Nanobody substitutions against a Flavobacteriia antibiotic biosynthesis monooxygenase

Target, antibiotic biosynthesis monooxygenase from Flavobacteriia: MTTKVITRLVHLQITIDRCADFEAFVGPRMGRIAAQPGCLGVRLLHGQPGHYFTVSEWVEEKDLEAYRDSSLFAEIWPTVKPWFAAKAEAWTTTQIPF

Starting nanobody (VHH), numbered sequentially along the chain: QVQLQESGGGLVQAGGSLRLSCAASGNLSGVWFMGWYRQAPGKEREFVAGITHRGYLAYADSVKGRFTISRDNAKNTVYLQMNSLKPEDTAVYYCAVVRRSDGSRSIDDTYWGQGTQVTVSS

Predicted starting complex, target first:
Amino acid sequence: MTTKVITRLVHLQITIDRCADFEAFVGPRMGRIAAQPGCLGVRLLHGQPGHYFTVSEWVEEKDLEAYRDSSLFAEIWPTVKPWFAAKAEAWTTTQIPF
Amino acid sequence: QVQLQESGGGLVQAGGSLRLSCAASGNLSGVWFMGWYRQAPGKEREFVAGITHRGYLAYADSVKGRFTISRDNAKNTVYLQMNSLKPEDTAVYYCAVVRRSDGSRSIDDTYWGQGTQVTVSS
């Protein structure tokens, strides 16, 4: 039986005057996300001013769900939420091979 | 919809204690998180403390060791015990409930109480 690796994409818009706080808080915690059971990697990306993306990969969806229910997620999400300039967006995807 | 009833705010001397309560009702399916935020005049709302549906506790660094969050699941109520209060803790305290309801996108909805004033005099 073969499980499909999933890719979780998150887009955050952070108010301009809080971007430095966001990076300083989240950046050092990225390694702890990468160490979560079933996590195959994570990246924090900055695009246009105030626009951030996380791209993470998981062995299967239950591992992502466990992270989202973890004490680490509870440390991060409530802390950064007041800094959002817009509602957060996220997608759970699988790769289409070619 | 979710309805929130906050209580327990007031005026207290520095070093004193207060206990806040927040009772949640309405559509509580998918609630992931219940907790407290605060907003001082001229400042942004900031996270204080919360508890996940699995029972994990989270605290802002500024309140660790002084504040304790707890939950009564039967009453859908969270409590914030605030000890060793400082003038810097003066703020309107808001109860928050976060529901996860969108299966196609990981969008949550946050419901806020009306707020309860906590004033710590020096």

All structures and effects on binding were predicted by computer, and none was measured.

Trial 1. Y56T replaced a CDR2 tyrosine that lay against target S70 and S71. The prediction marked it as probably a worse binder, so the starting design remained the parent. Threonine reached only target S71, although binder R54 gained a salt bridge to target D69. The short side chain probably covered this surface less well than a ring.

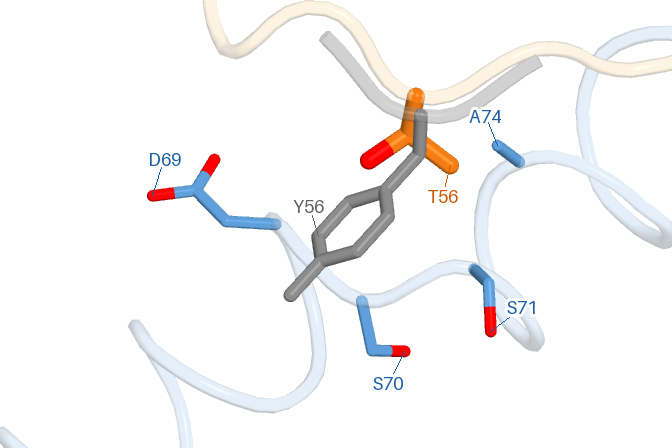
Y56T beside target D69, S70, S71 and A74, with the old side chain gray, the new one orange and target residues blue. Dashes in these pictures mark polar contacts in a single prediction; the discussion ignores those that don't recur across predictions.

Trial 2. Y56H put a smaller ring in place of the same tyrosine over target S70 and S71. With this substitution, engagement was predicted to be preserved, and the parent was kept. Histidine touched both serines and hydrogen-bonded to the backbone of target D69. Binder R54 gained a salt bridge to that aspartate, while binder E44 lost its packing against target R18. Either flat ring appeared to suit the site.

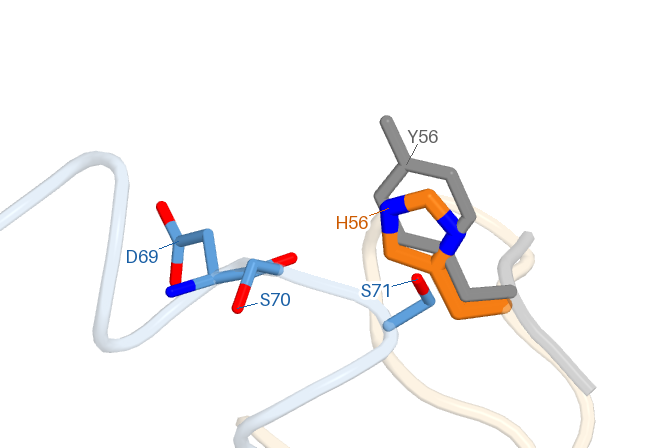
Y56H with target D69, S70 and S71.

Trial 3. Y56D+S106A changed that tyrosine along with a CDR3 serine that grazed target R8, R68 and A90. Computationally, the variant bound far less favorably than the parent and was dropped. It could not be placed reliably on the target. Losing the ring and adding negative charge near target D69 may have hurt, but neither substitution was tested alone.

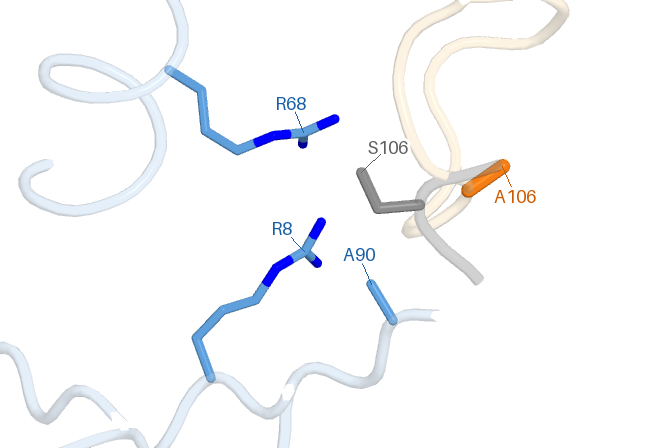
S106A with target R8, R68 and A90.

Trial 4. R54K exchanged a CDR2 arginine resting on target D69 for lysine. The variant was predicted to bind more strongly and became the parent. Lysine still lay against the aspartate, keeping a complementary charge there, while binder T110 stopped packing against target K81. These contacts did not explain the gain.

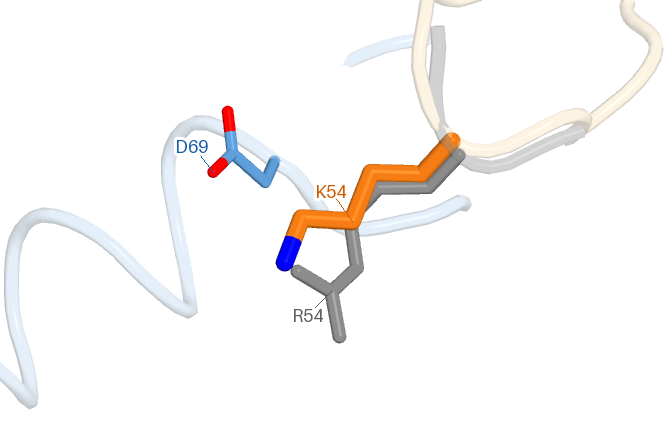
R54K with target D69.

Trial 5. W32F shrank a CDR1 tryptophan that covered target F73, A74, W77 and P78 and hydrogen-bonded to the backbone of target R68. Modelling flagged it as probably a much worse binder, and it was discarded. No dependable complex emerged. This largely hydrophobic helical patch probably needed the broad indole, its hydrogen-bond donor, or both.

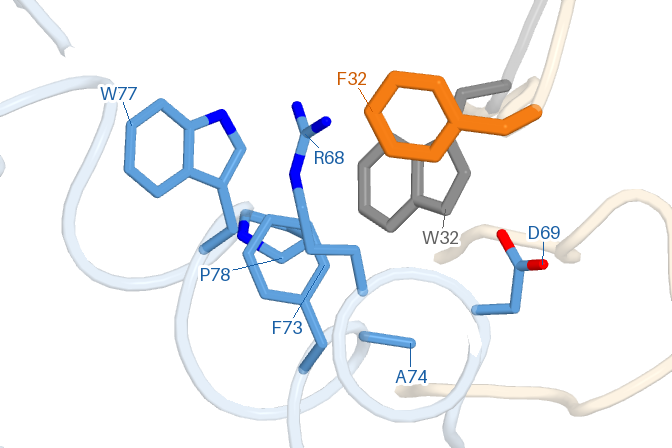
W32F among target R68, D69, F73, A74, W77 and P78.

Trial 6. R100Y replaced a CDR3 arginine that formed a salt bridge with target D69 and, despite their like charges, lay against target R68 and hydrogen-bonded to its backbone. With tyrosine here, engagement was expected to be severely impaired, so arginine stayed. The variant's placement was uncertain. A rigid, neutral ring presumably could not reproduce arginine's charge pairing and flexible reach.

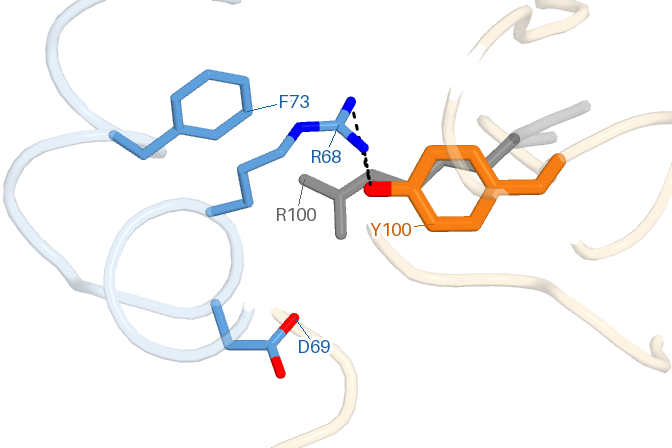
R100Y with target R68, D69 and F73.

Trial 7. I107V trimmed a CDR3 isoleucine nestled against target W77, A88, E89 and A90. In the calculations it bound comparably to the parent, which was retained. Valine only brushed target A88, so the contacts did not explain why the outcome held steady.

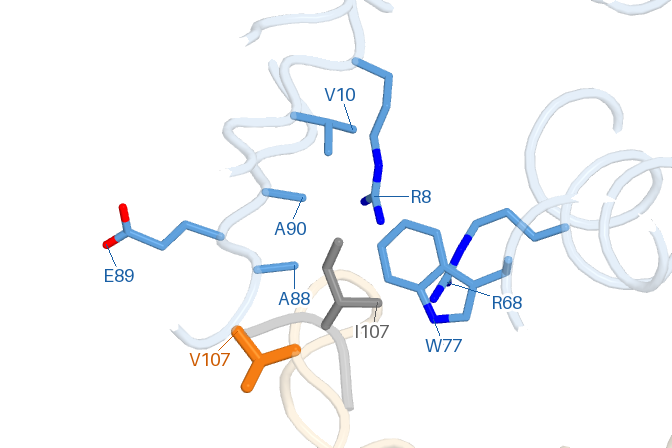
I107V among target R8, V10, R68, W77, A88, E89 and A90.

Trial 8. D108N+D109G neutralized two CDR3 aspartates. The first had a hydrogen bond to target W77 and a salt bridge to target K81, and the second a salt bridge to target K87. The variant was predicted to bind less strongly and was set aside. It docked differently: binder N108 met target V5 and made a backbone hydrogen bond with target Q95, while binder G109 grazed target T3 and V5. Pairing with the lysines had probably helped orient the loop.

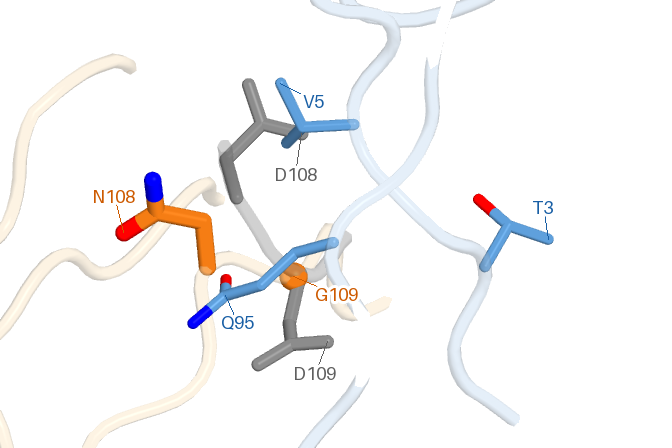
D108N+D109G with target T3, V5 and Q95, the parent overlaid on the variant's pose.

Trial 9. R105P changed a CDR3 arginine whose contact was a main-chain hydrogen bond with the backbone of target A90. The prediction marked it as probably a better binder, and it became the parent. Proline kept that bond and packed against target E89 and W91, while binder S104 gained a hydrogen bond to the backbone of target A90. The compact ring probably fitted this strand's surface and may have stiffened the loop in a suitable shape.

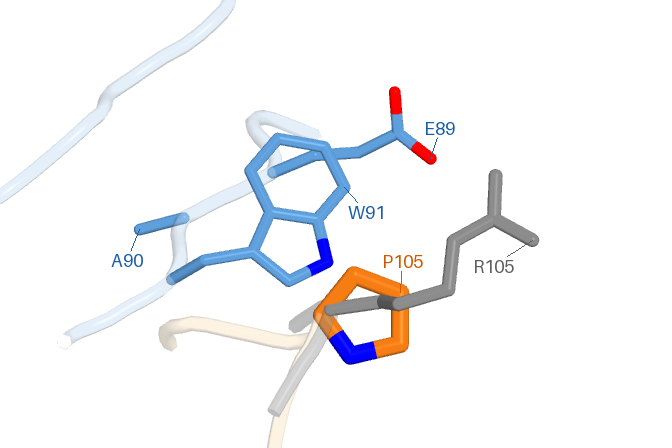
R105P with target E89, A90 and W91.

Trial 10. T110F replaced a CDR3 threonine that hydrogen-bonded to target K81. With phenylalanine, modelled engagement was greatly impaired, and the parent stood. The ring touched the lysine but could not hydrogen-bond to it. Binder S104 and P105 lost their bonds to target A90, and binder F47 lost contact with target T79, suggesting that the bulk disturbed the wider interface.

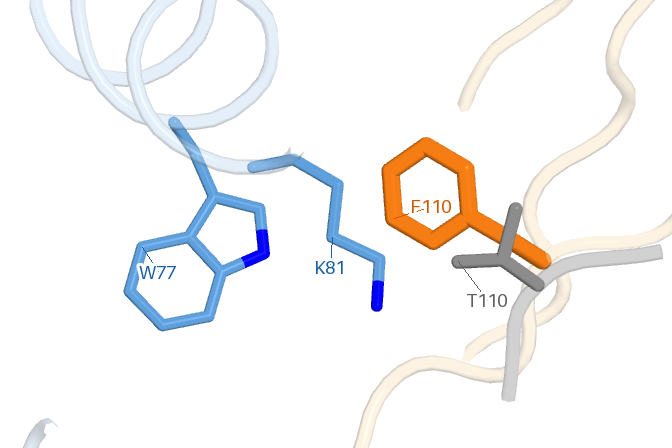
T110F with target W77 and K81.

Trial 11. Y56H+A58L altered two CDR2 residues, the tyrosine on target S70 and S71 and an alanine on target A74. Computationally, the pair bound unfavorably compared with the parent and was not kept. Both positions retained their partners, and binder H53 gained a hydrogen bond to target D69. However, binder W32 lost its bond to target R68, binder F47 its contact with target T79, and binder K54 a salt bridge to target D69. Since Y56H alone had been neutral on an earlier parent, leucine crowding the helix was the likelier cause.

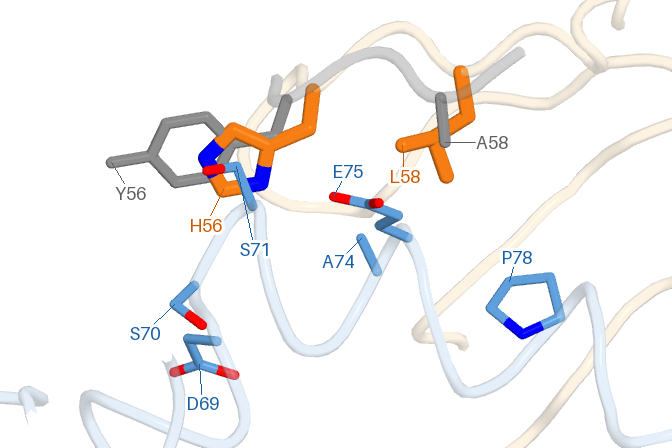
Y56H+A58L with target D69, S70, S71, A74, E75 and P78.

Trial 12. D102T+S106I changed a CDR3 aspartate with no persistent target contact and a serine that skimmed target K87 and A88. The variant was expected to bind more strongly and was carried forward as the parent. Binder T102 also lacked a stable partner, but I106 packed against target K87. Neighboring binder I107 gained a main-chain hydrogen bond with target A88, while binder S104 lost its bond to target A90. Isoleucine may have seated the loop along the lysine's hydrocarbon stem, though the two substitutions were not separated.

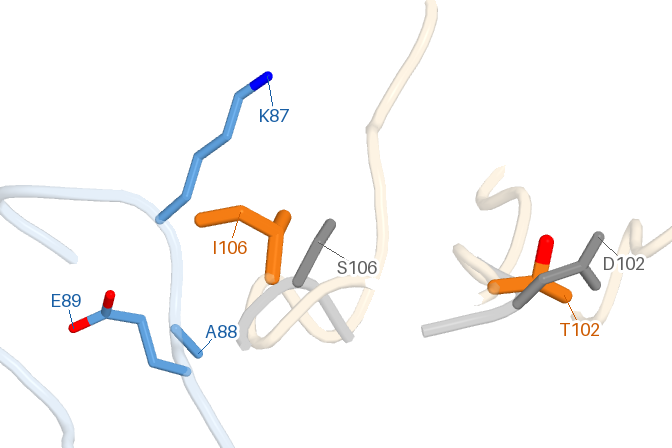
D102T+S106I with target K87, A88 and E89.

Trial 13. R100K+P105I replaced the CDR3 arginine on target R68 and D69 and the proline on target E89, A90 and W91. Modelling flagged the variant as probably a far worse binder, and it was dropped. Lysine formed salt bridges with target E65 and D69 but remained near the positive target R68 without arginine's hydrogen bond or packing. Isoleucine kept target E89 and A90 but missed W91. Binder W32 lost its contacts with target R68 and P78, although binder T110 gained packing on target K81. Either substitution could have been responsible, and the added salt bridge evidently did not compensate.

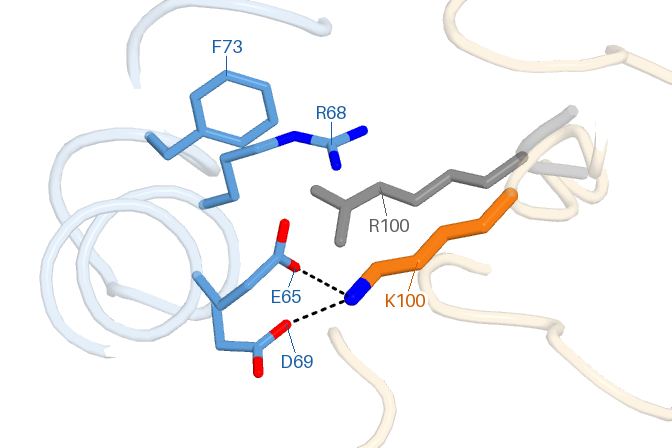
R100K with target E65, R68, D69 and F73.

Trial 14. Y56N+D108G removed the CDR2 ring lying on target D69, S70 and S71 and the CDR3 carboxylate bonded to target W77 and K81. With both changes, engagement was predicted to be severely impaired, so the parent was retained. The binder settled in another orientation, with its N56 just reaching target A34 and its G108 just reaching target V5. Losing anchors in two loops plausibly undid the original fit, though their shares were unknown.

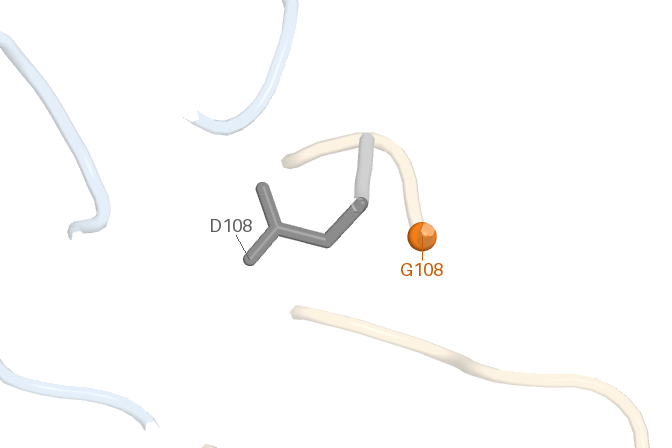
D108G with the parent overlaid on the variant's pose and no target residue near enough to draw.

Trial 15. F33V+D108W changed a CDR1 phenylalanine resting on target P78 and the same aspartate at target W77 and K81. In the calculations, the variant bound much less favorably than the parent and was discarded. No reliable binding arrangement was found. Reduced cover of the proline, or a bulky neutral ring in place of a salt bridge, could each have contributed.

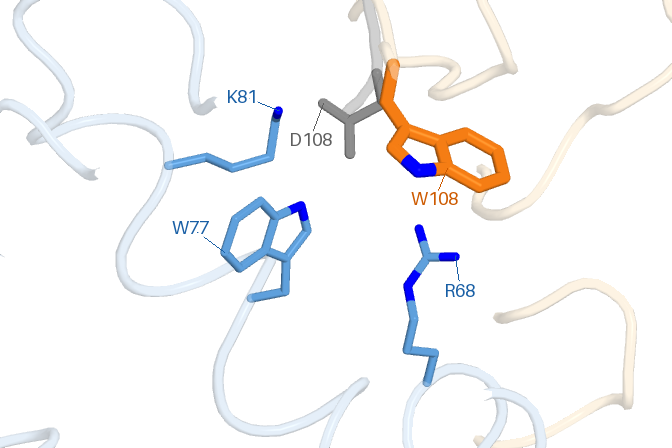
D108W with target R68, W77 and K81, the variant overlaid on the parent's pose.

Trial 16. I107V was tried on the current parent, where the isoleucine touched target W77, A88, E89 and A90 and shared a main-chain hydrogen bond with A88. The variant was predicted to bind about as strongly, and isoleucine stayed. This time valine preserved all those contacts. The extra methyl group appeared dispensable in both backgrounds.

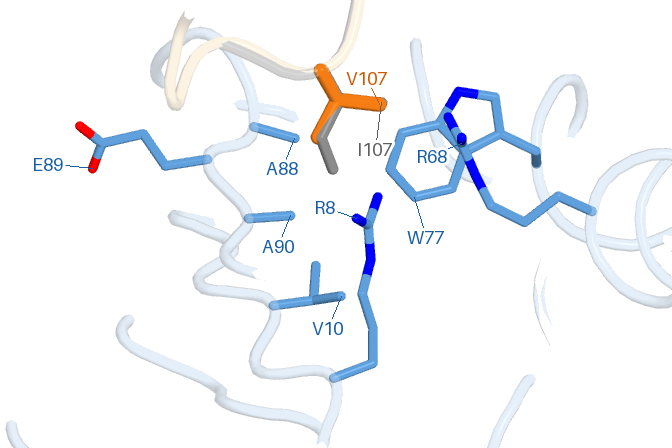
I107V with target R8, V10, R68, W77, A88, E89 and A90.

Trial 17. Y56R+V98K put positive charges in place of the tyrosine on target D69, S70 and S71 and a CDR3 valine against target K81. The prediction marked it as probably a much worse binder, and it was not kept. Its position on the target was unresolved. Repulsion between binder K98 and target K81 was one plausible cause, and loss of the aromatic ring another.

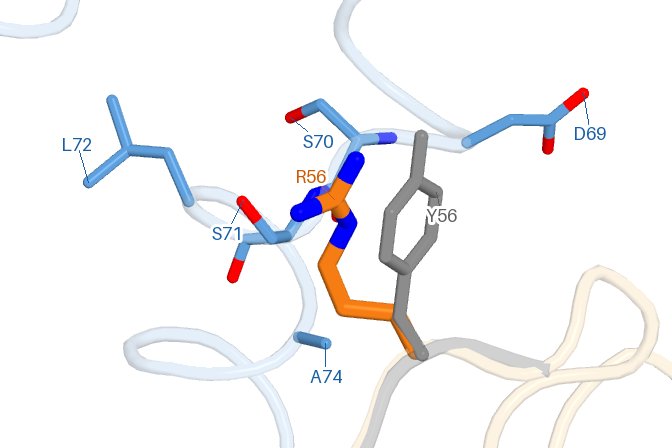
Y56R with target D69, S70, S71, L72 and A74, the variant overlaid on the parent's pose.

Trial 18. D109G removed the CDR3 carboxylate paired with target K87. With glycine here, engagement was expected to be greatly impaired, and the parent stood. Glycine made no lasting contact, the binder shifted, and its W32 lost the hydrogen bond to target R68 and packing on target W77 and P78. The salt bridge probably helped hold the whole binder in register, although glycine's flexibility may also have mattered.

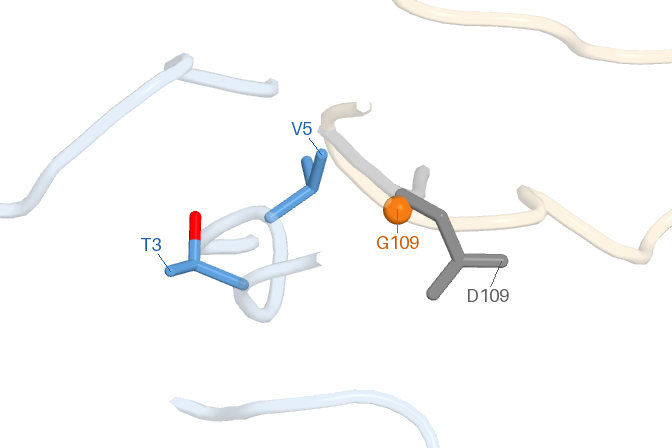
D109G with target T3 and V5, the parent overlaid on the variant's pose.

Trial 19. T102G+I106S changed the CDR3 threonine that had no stable partner and returned the isoleucine on target K87 to serine. Computationally, the variant bound far less favorably than the parent and was dropped. Serine packed against target A90 and took over the main-chain bond there from binder P105. Binder I107 gained contact with target K87 but lost target W77 and its bond to target A88. Binder E44 and T110 gained packing on target R18 and K81, respectively. The loop seemed to have slipped along the strand, through lost bulk, added flexibility or both.

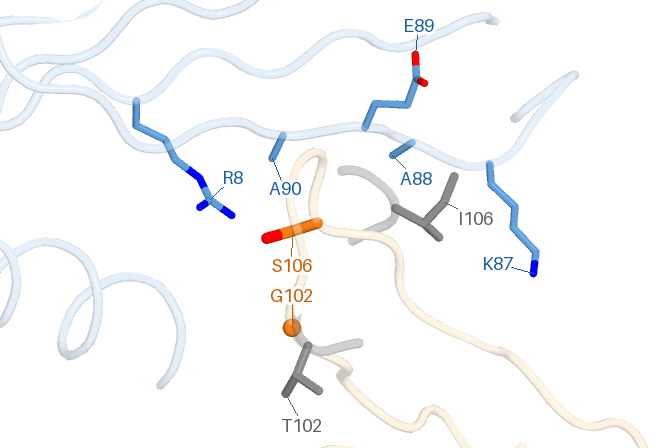
T102G+I106S with target R8, K87, A88, E89 and A90.

The best design carried R54K+D102T+R105P+S106I and was predicted to bind far better than the starting nanobody, with a confidently modelled interface.

Final sequence: QVQLQESGGGLVQAGGSLRLSCAASGNLSGVWFMGWYRQAPGKEREFVAGITHKGYLAYADSVKGRFTISRDNAKNTVYLQMNSLKPEDTAVYYCAVVRRSTGSPIIDDTYWGQGTQVTVSS

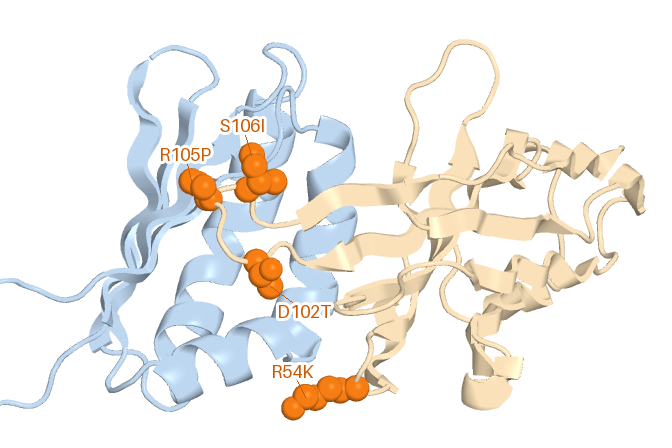
The final complex, with the target pale blue, the binder pale orange and side chains that differ from the start as orange spheres.

The predictions favored a binder that gripped both the target's largely helical stretch from R68 to P82 and its loop and strand from K87 to W91. On the first surface, they favored tryptophan at binder position 32 over the hydrophobic patch and arginine at 100 against target R68 and D69. In CDR2, lysine was preferred to arginine at 54, a tyrosine or histidine ring suited 56, and a small residue probably suited 58.

In CDR3, they favored aspartate at 109 facing target K87 and a small hydrogen-bonding residue at 110 facing target K81. Aspartate at binder 108 also appeared important, though it was only changed alongside other residues. Along the strand, the preferred binder had proline at 105, isoleucine at 106 together with threonine at 102, and isoleucine or valine at 107, keeping main-chain hydrogen bonds to target A88 and A90.

The predictions argued against shrinking binder W32, removing the ring at 56, giving up R100, stripping the acids at 108 and 109, or adding bulk at 110 and probably 58. A positive charge at binder 98, beside target K81, was also suspect, though it was never tested alone.